User: The target is an ATP-dependent RNA helicase from Gammaproteobacteria, possibly a single domain of it: MRPARQPLLPLAAEMATLCIDGGKKAKMRPGDILGALTGDIGLDGADIGKINVHPMHVYVAVRQAVAQKACKQLQNGKIKGKSCRVRLLK

The starting binder is a nanobody: QLQLVESGGGLVQAGGSLRLSCTASGSTGDAGWFRQGPGKEREFVAYISSSGGSTYYADSVKGRFTISRDNAKNTLYLQMNSLKSEDTAVYYCAAFDLGPYGPWVWGKGTRVTVSS

Computed backbone of the complex, before any changes:
Amino acid sequence: MRPARQPLLPLAAEMATLCIDGGKKAKMRPGDILGALTGDIGLDGADIGKINVHPMHVYVAVRQAVAQKACKQLQNGKIKGKSCRVRLLK
Amino acid sequence: QLQLVESGGGLVQAGGSLRLSCTASGSTGDAGWFRQGPGKEREFVAYISSSGGSTYYADSVKGRFTISRDNAKNTLYLQMNSLKSEDTAVYYCAAFDLGPYGPWVWGKGTRVTVSS
């Protein structure tokens, strides 16, 4: 019987990518993204990978296991006080 | 496995200064400082690119705090000047692990208490 996986346990790196509209033109910084994900949304830093900030988008790697939840909660939350369009890339 | 250890926290009067250090067990990518005050959510404080060439600060600390790194020593620093009571928090360093699993790794934190 496979043991049940618990939140925050180390896993083999299966990562998904979130695309957040905004980027540098919306004055988004990598720390703003990391802070939102670990603060209001409550993800463990172990679930978050590379954060790439481009002029109009931010790409954020997250563990597959939390990707849908992270996407939904970011869509309902705010980064720098603004609601953002967020989608999960394949 | 990457490990991070913060040091330099303590009790300081308002207006004073402290320097926090974060020593990593190996090379890291981008890194930052975060803090959690009493009854508050963890918040972003400062962020530095892997090379040290780019830095970013929360508005609440701009002009007072300076992040830096010494990659030869695998050490991240936070110079905190003009401290205010609202800076009272546990300060955490975080760094991107460049290993095959690549997630952000956090230290256990160092407490800073600013008395008025």

Where is the site?

Advisor: It spans a helical stretch of the target from P30 to D40, the nearby G45, A46 and I48, and strand residues M15, G49 to I51 and R63. Numbering is sequential along each chain and follows no antibody scheme. The structures and outcomes here are all predictions, with no measurements behind them.

User: Binder W104 lies in CDR3, with no assignable contacts because the starting design has no reliable pose. Does the W104T variant hold onto the target as well as before?

Advisor: No, it is predicted to hold on less well. Its placement is also uncertain, so contacts cannot explain the drop. The starting design remains the parent.

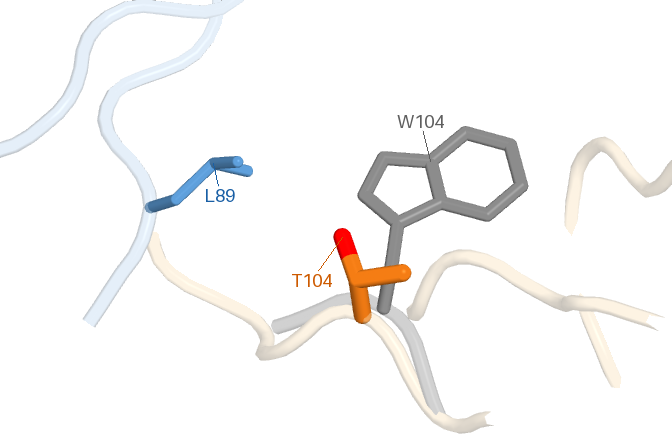
W104T is shown with target L89, the old side chain in gray, the new one in orange and the target in blue. These views use one predicted model apiece and draw its polar contacts as dashes; a bond that most other predictions lack is treated as absent in the text.

User: Binder F96, early in CDR3, likewise has no defined contacts. Does F96D make this a weaker binder?

Advisor: Not weaker; stronger, in fact, by prediction. A defined pose emerges, with D96 lying against target K50 in a salt bridge. Pairing a carboxylate with the lysine plausibly helps orient the loop. F96D becomes the parent.

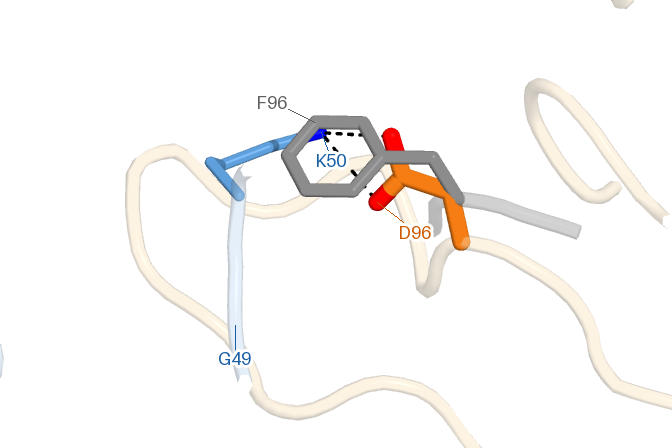
F96D is shown with target G49 and K50.

User: In this parent, binder W104 rests against target L34, I48 and G49, hydrogen bonding to the backbones of the latter two. Does W104Y push affinity up or down?

Advisor: Far down in the predictions, leaving no dependable pose. Tyrosine is aromatic, but its single ring probably cannot fill the space that the indole does.

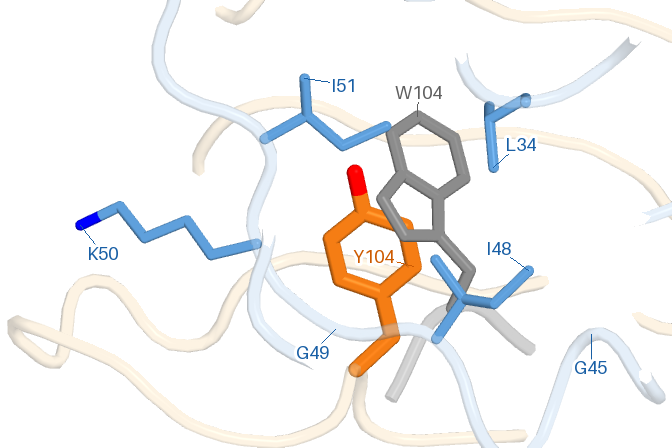
W104Y is shown with target L34, G45 and I48 to I51.

User: Binder Y47, at the edge of CDR2, contacts target P30 and G31. How does Y47Q affect the favorability of binding?

Advisor: Predicted favorability falls sharply, and the binder cannot be placed with confidence. Proline and glycine offer a shallow surface that a flat ring may cover better than a flexible amide.

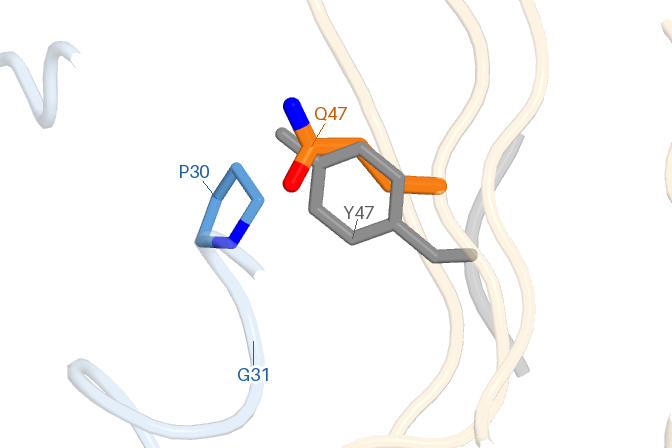
Y47Q is shown with target P30 and G31.

User: W104M replaces the binder's indole on target L34, I48 and G49 with another hydrophobic group. Does it hold on as well?

Advisor: No, its modelled hold is far poorer, with no settled pose. Hydrophobicity alone seems insufficient, since methionine lacks the indole's rigid face and NH donor.

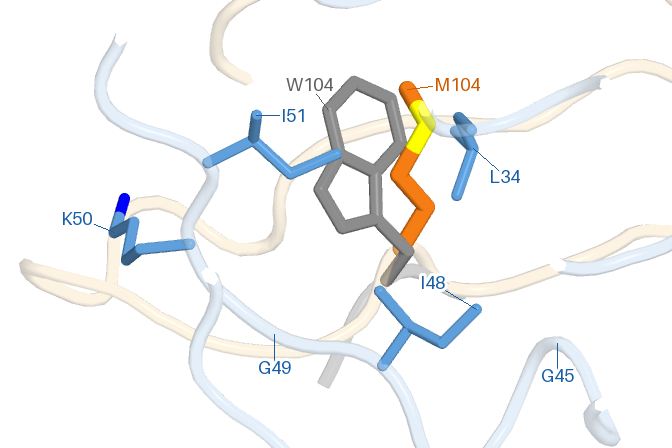
W104M is shown with target L34, G45 and I48 to I51.

User: Binder L98, in CDR3, only grazes target K50. Does L98N weaken binding?

Advisor: Yes, predicted binding is much weaker, and the pose becomes uncertain. So slight a contact does not explain this, though the leucine might support the loop's own shape.

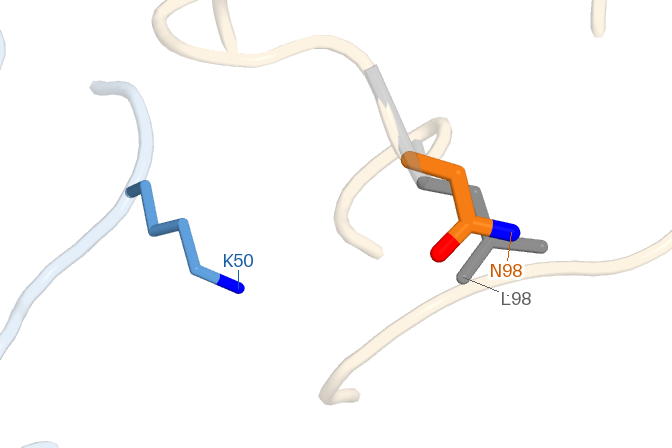
L98N is shown with target K50.

User: Binder Y56, just past CDR2, lies against target R29 and G31 and hydrogen bonds to the G31 backbone. Does Y56E move affinity up or down?

Advisor: Steeply down, as computed, with no clear docking position. Glutamate might seem a good partner for arginine, but it gives up both the ring and the hydroxyl donor, which probably matter more.

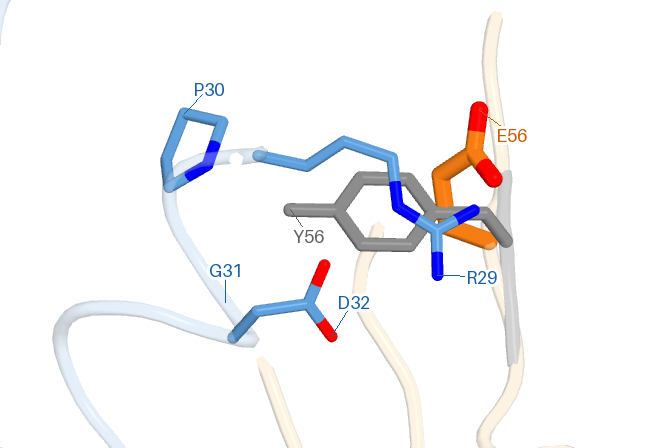
Y56E is shown with target R29 to D32.

User: This trial makes W104T in the F96D parent, where the tryptophan meets target L34, I48 and G49. What happens to the favorability of binding?

Advisor: It is predicted to drop greatly, and the pose is no longer defined. The short, branched threonine probably cannot span that patch.

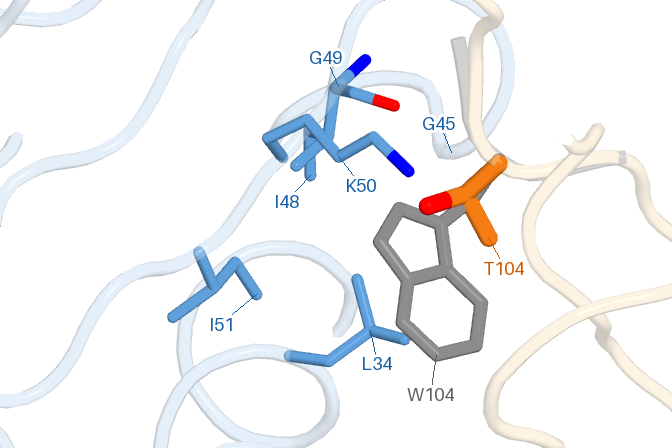
W104T is shown with target L34, G45 and I48 to I51.

User: Y47D puts an acid where the binder's ring covers target P30 and G31. Does the variant keep its grip?

Advisor: No, the expected grip is far weaker, and no trustworthy pose remains. Aspartate likely loses the packing while bringing a charge that neither residue can balance.

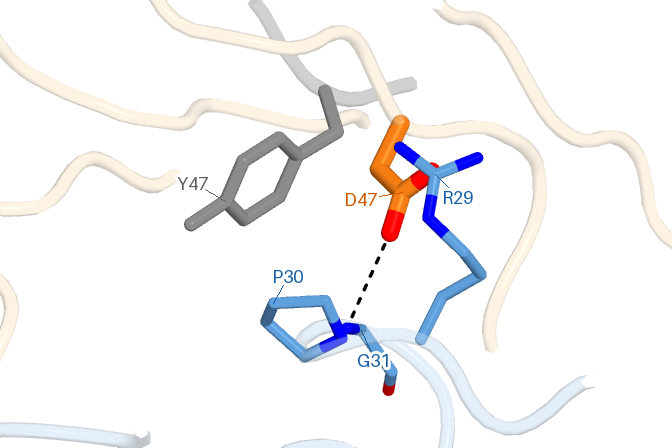
Y47D is shown with target R29, P30 and G31.

User: Does W104E, at the binder's contact with target L34, I48 and G49, make a weaker binder?

Advisor: Yes, far weaker by prediction, with its position unresolved. A carboxylate is costly to bury against nonpolar side chains and cannot donate a hydrogen bond to a backbone carbonyl, which may explain the loss.

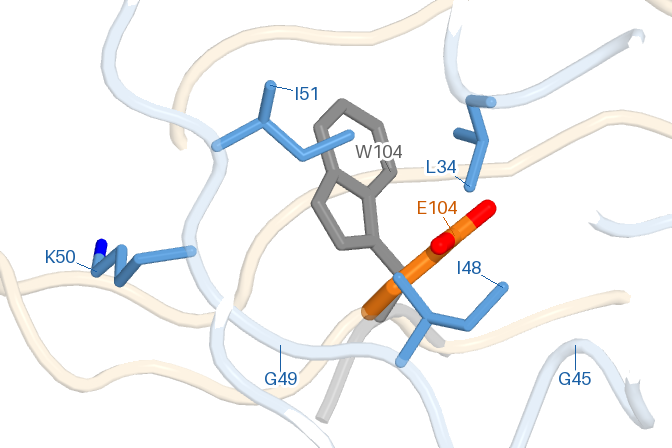
W104E is shown with target L34, G45 and I48 to I51.

User: Y47F removes only the hydroxyl from the binder's ring on target P30 and G31. Is affinity pushed up or down?

Advisor: Down, and by a large predicted margin, with no reliable pose. A ring alone therefore seems insufficient. The parent shows no hydrogen bond from that hydroxyl to the target, so the contacts leave its importance unexplained.

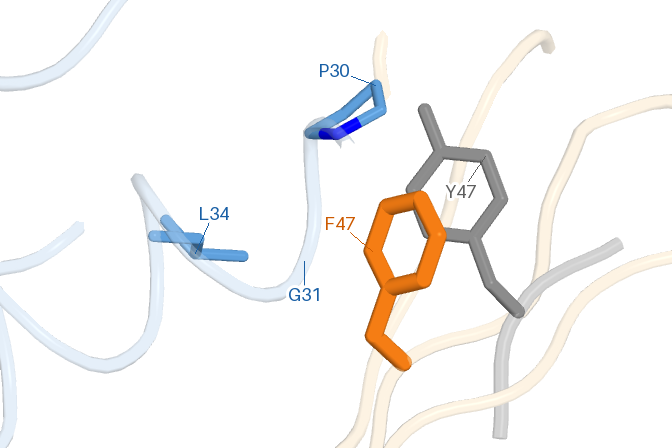
Y47F is shown with target P30, G31 and L34.

User: W104F offers target L34, I48 and G49 a phenyl ring in place of the binder's indole. How does favorability respond?

Advisor: Computed favorability goes far down, and the binder has no convincing placement. As with tyrosine, the smaller ring and missing indole NH are plausible causes.

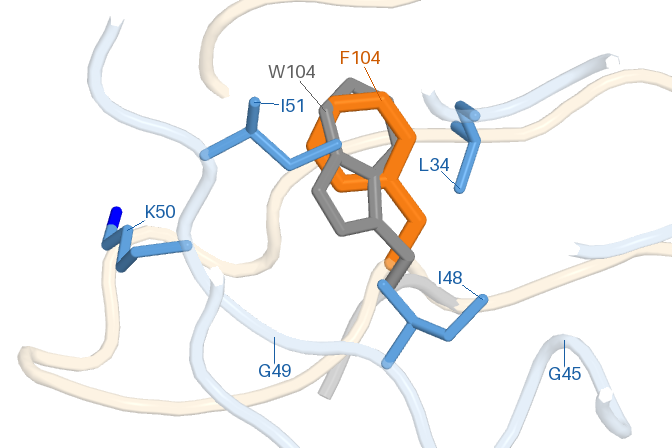
W104F is shown with target L34, G45 and I48 to I51.

User: Y56W enlarges the binder residue that touches target R29 and bonds to G31. Does it hold on as well as the parent?

Advisor: No, it is predicted to hold far less well, without a definite pose. Taken with Y56E, this suggests that the spot suits tyrosine's particular size and hydroxyl position.

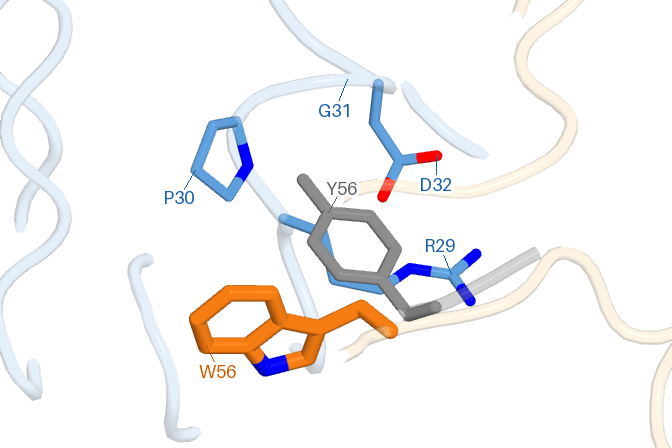
Y56W is shown with target R29 to D32.

User: Binder P103, in CDR3, makes only glancing contact with target A46, I48, G49 and R63. Does P103L weaken binding?

Advisor: Not weaker; the prediction is much stronger. L103 settles against target R63, binder R42 gains contact with target T38, and binder Y101 forms a backbone-to-backbone hydrogen bond with target K50. Meanwhile, K50 loses its packing and salt bridge with binder D96 and its hydrogen bond from the backbone of binder G99.

Leucine may suit the aliphatic stem of the arginine, and removing proline may free the loop to align with the target strand. This trial cannot separate those effects. F96D/P103L becomes the parent.

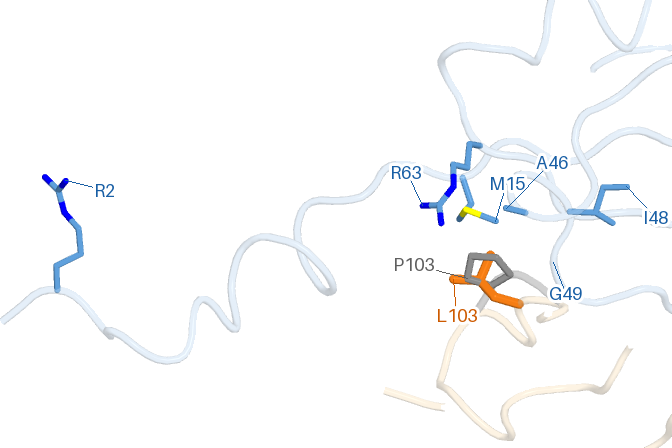
P103L is shown with target R2, M15, A46, I48, G49 and R63.

User: In the new parent, binder W104 keeps its contacts with target L34, I48 and G49, including the hydrogen bonds. Does W104I send affinity up or down?

Advisor: Far down, as modelled, and the pose becomes unreliable. Branched isoleucine is probably a poor replacement for a broad, flat ring, even beside L103.

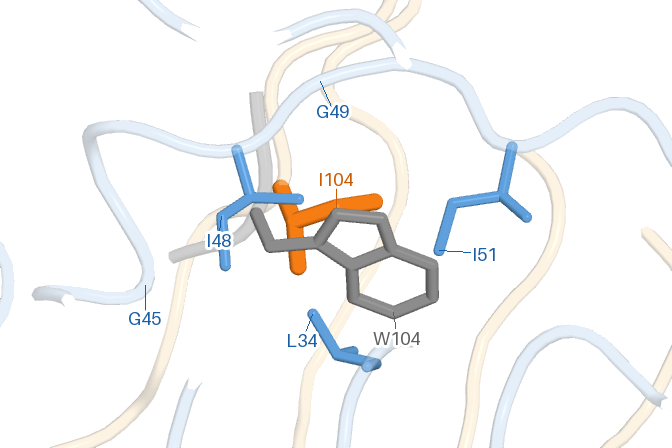
W104I is shown with target L34, G45, I48, G49 and I51.

User: Binder G102 shares a backbone hydrogen bond with target K50. How does G102N affect the favorability of binding?

Advisor: It falls heavily in the predictions, with no assured pose. Asparagine could make the same backbone bond, so the likelier problem is crowding, or a loop geometry that glycine adopts more easily.

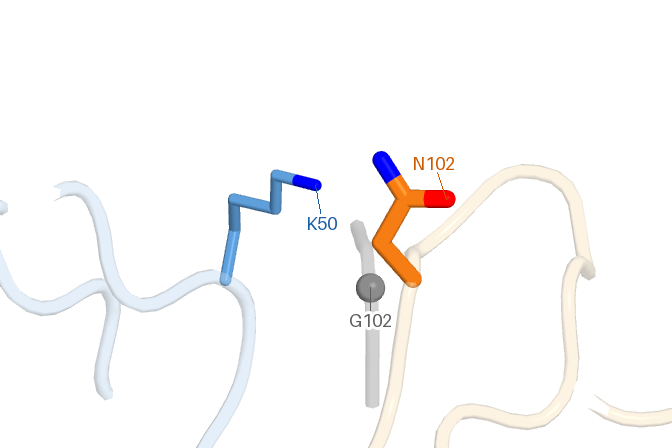
G102N is shown with target K50.

User: W104L puts leucine where the binder's tryptophan meets target L34, I48 and G49. Is this a weaker binder?

Advisor: Yes, it is expected to be much weaker, and its docking is uncertain. Like the other substitutions here, it removes both the fused rings and their NH, and either loss could be responsible.

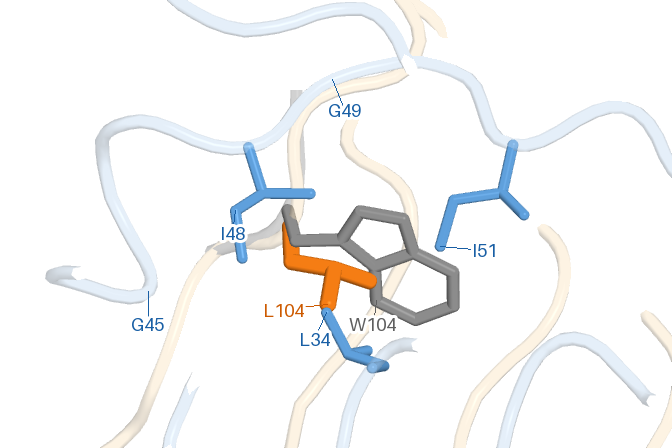
W104L is shown with target L34, G45, I48, G49 and I51.

User: Which design ranks best overall?

Advisor: F96D/P103L, whose predicted binding is far better than that of the starting design, although confidence in its interface is only moderate. Its sequence is: QLQLVESGGGLVQAGGSLRLSCTASGSTGDAGWFRQGPGKEREFVAYISSSGGSTYYADSVKGRFTISRDNAKNTLYLQMNSLKSEDTAVYYCAADDLGPYGLWVWGKGTRVTVSS

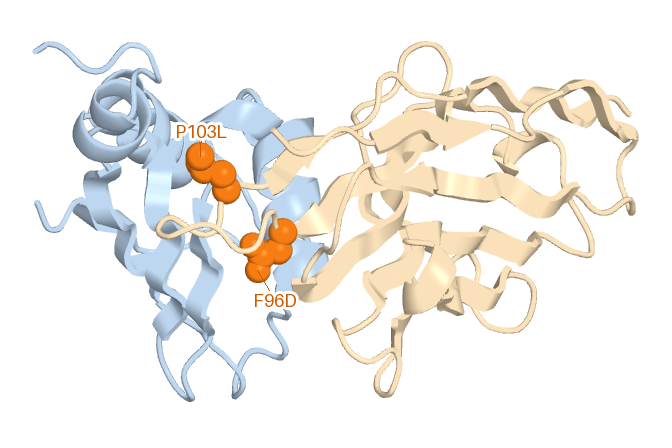
The whole complex is shown with the target in pale blue, the binder in pale orange and the F96D/P103L side chains as orange spheres.

User: What does this target want from a binder?

Advisor: The predictions favor a CDR3 that pairs with the target's backbone, through binder Y101 and G102 at target K50 and binder W104 at target I48. Within that loop they favor glycine over asparagine at 102, leucine over proline at 103, and tryptophan at 104 to cover target L34, I48 and G49. Leucine is preferred to asparagine at 98. Aspartate outranks phenylalanine at 96, though its salt bridge is absent from the best design and its value there is untested.

Around target R29 to G31, they favor tyrosine at binder positions 47 and 56. Binder F34, R42, F44 and W106 also cover the target's helical surface, and binder E41 sits near the like-charged target D40, but no trial probes these positions.

The substitutions to avoid, by these predictions, are those that shrink binder W104, replace either of those tyrosines, or put asparagine at 98 or 102. Even exchanging one aromatic for another at 47, 56 or 104 carries a large predicted cost.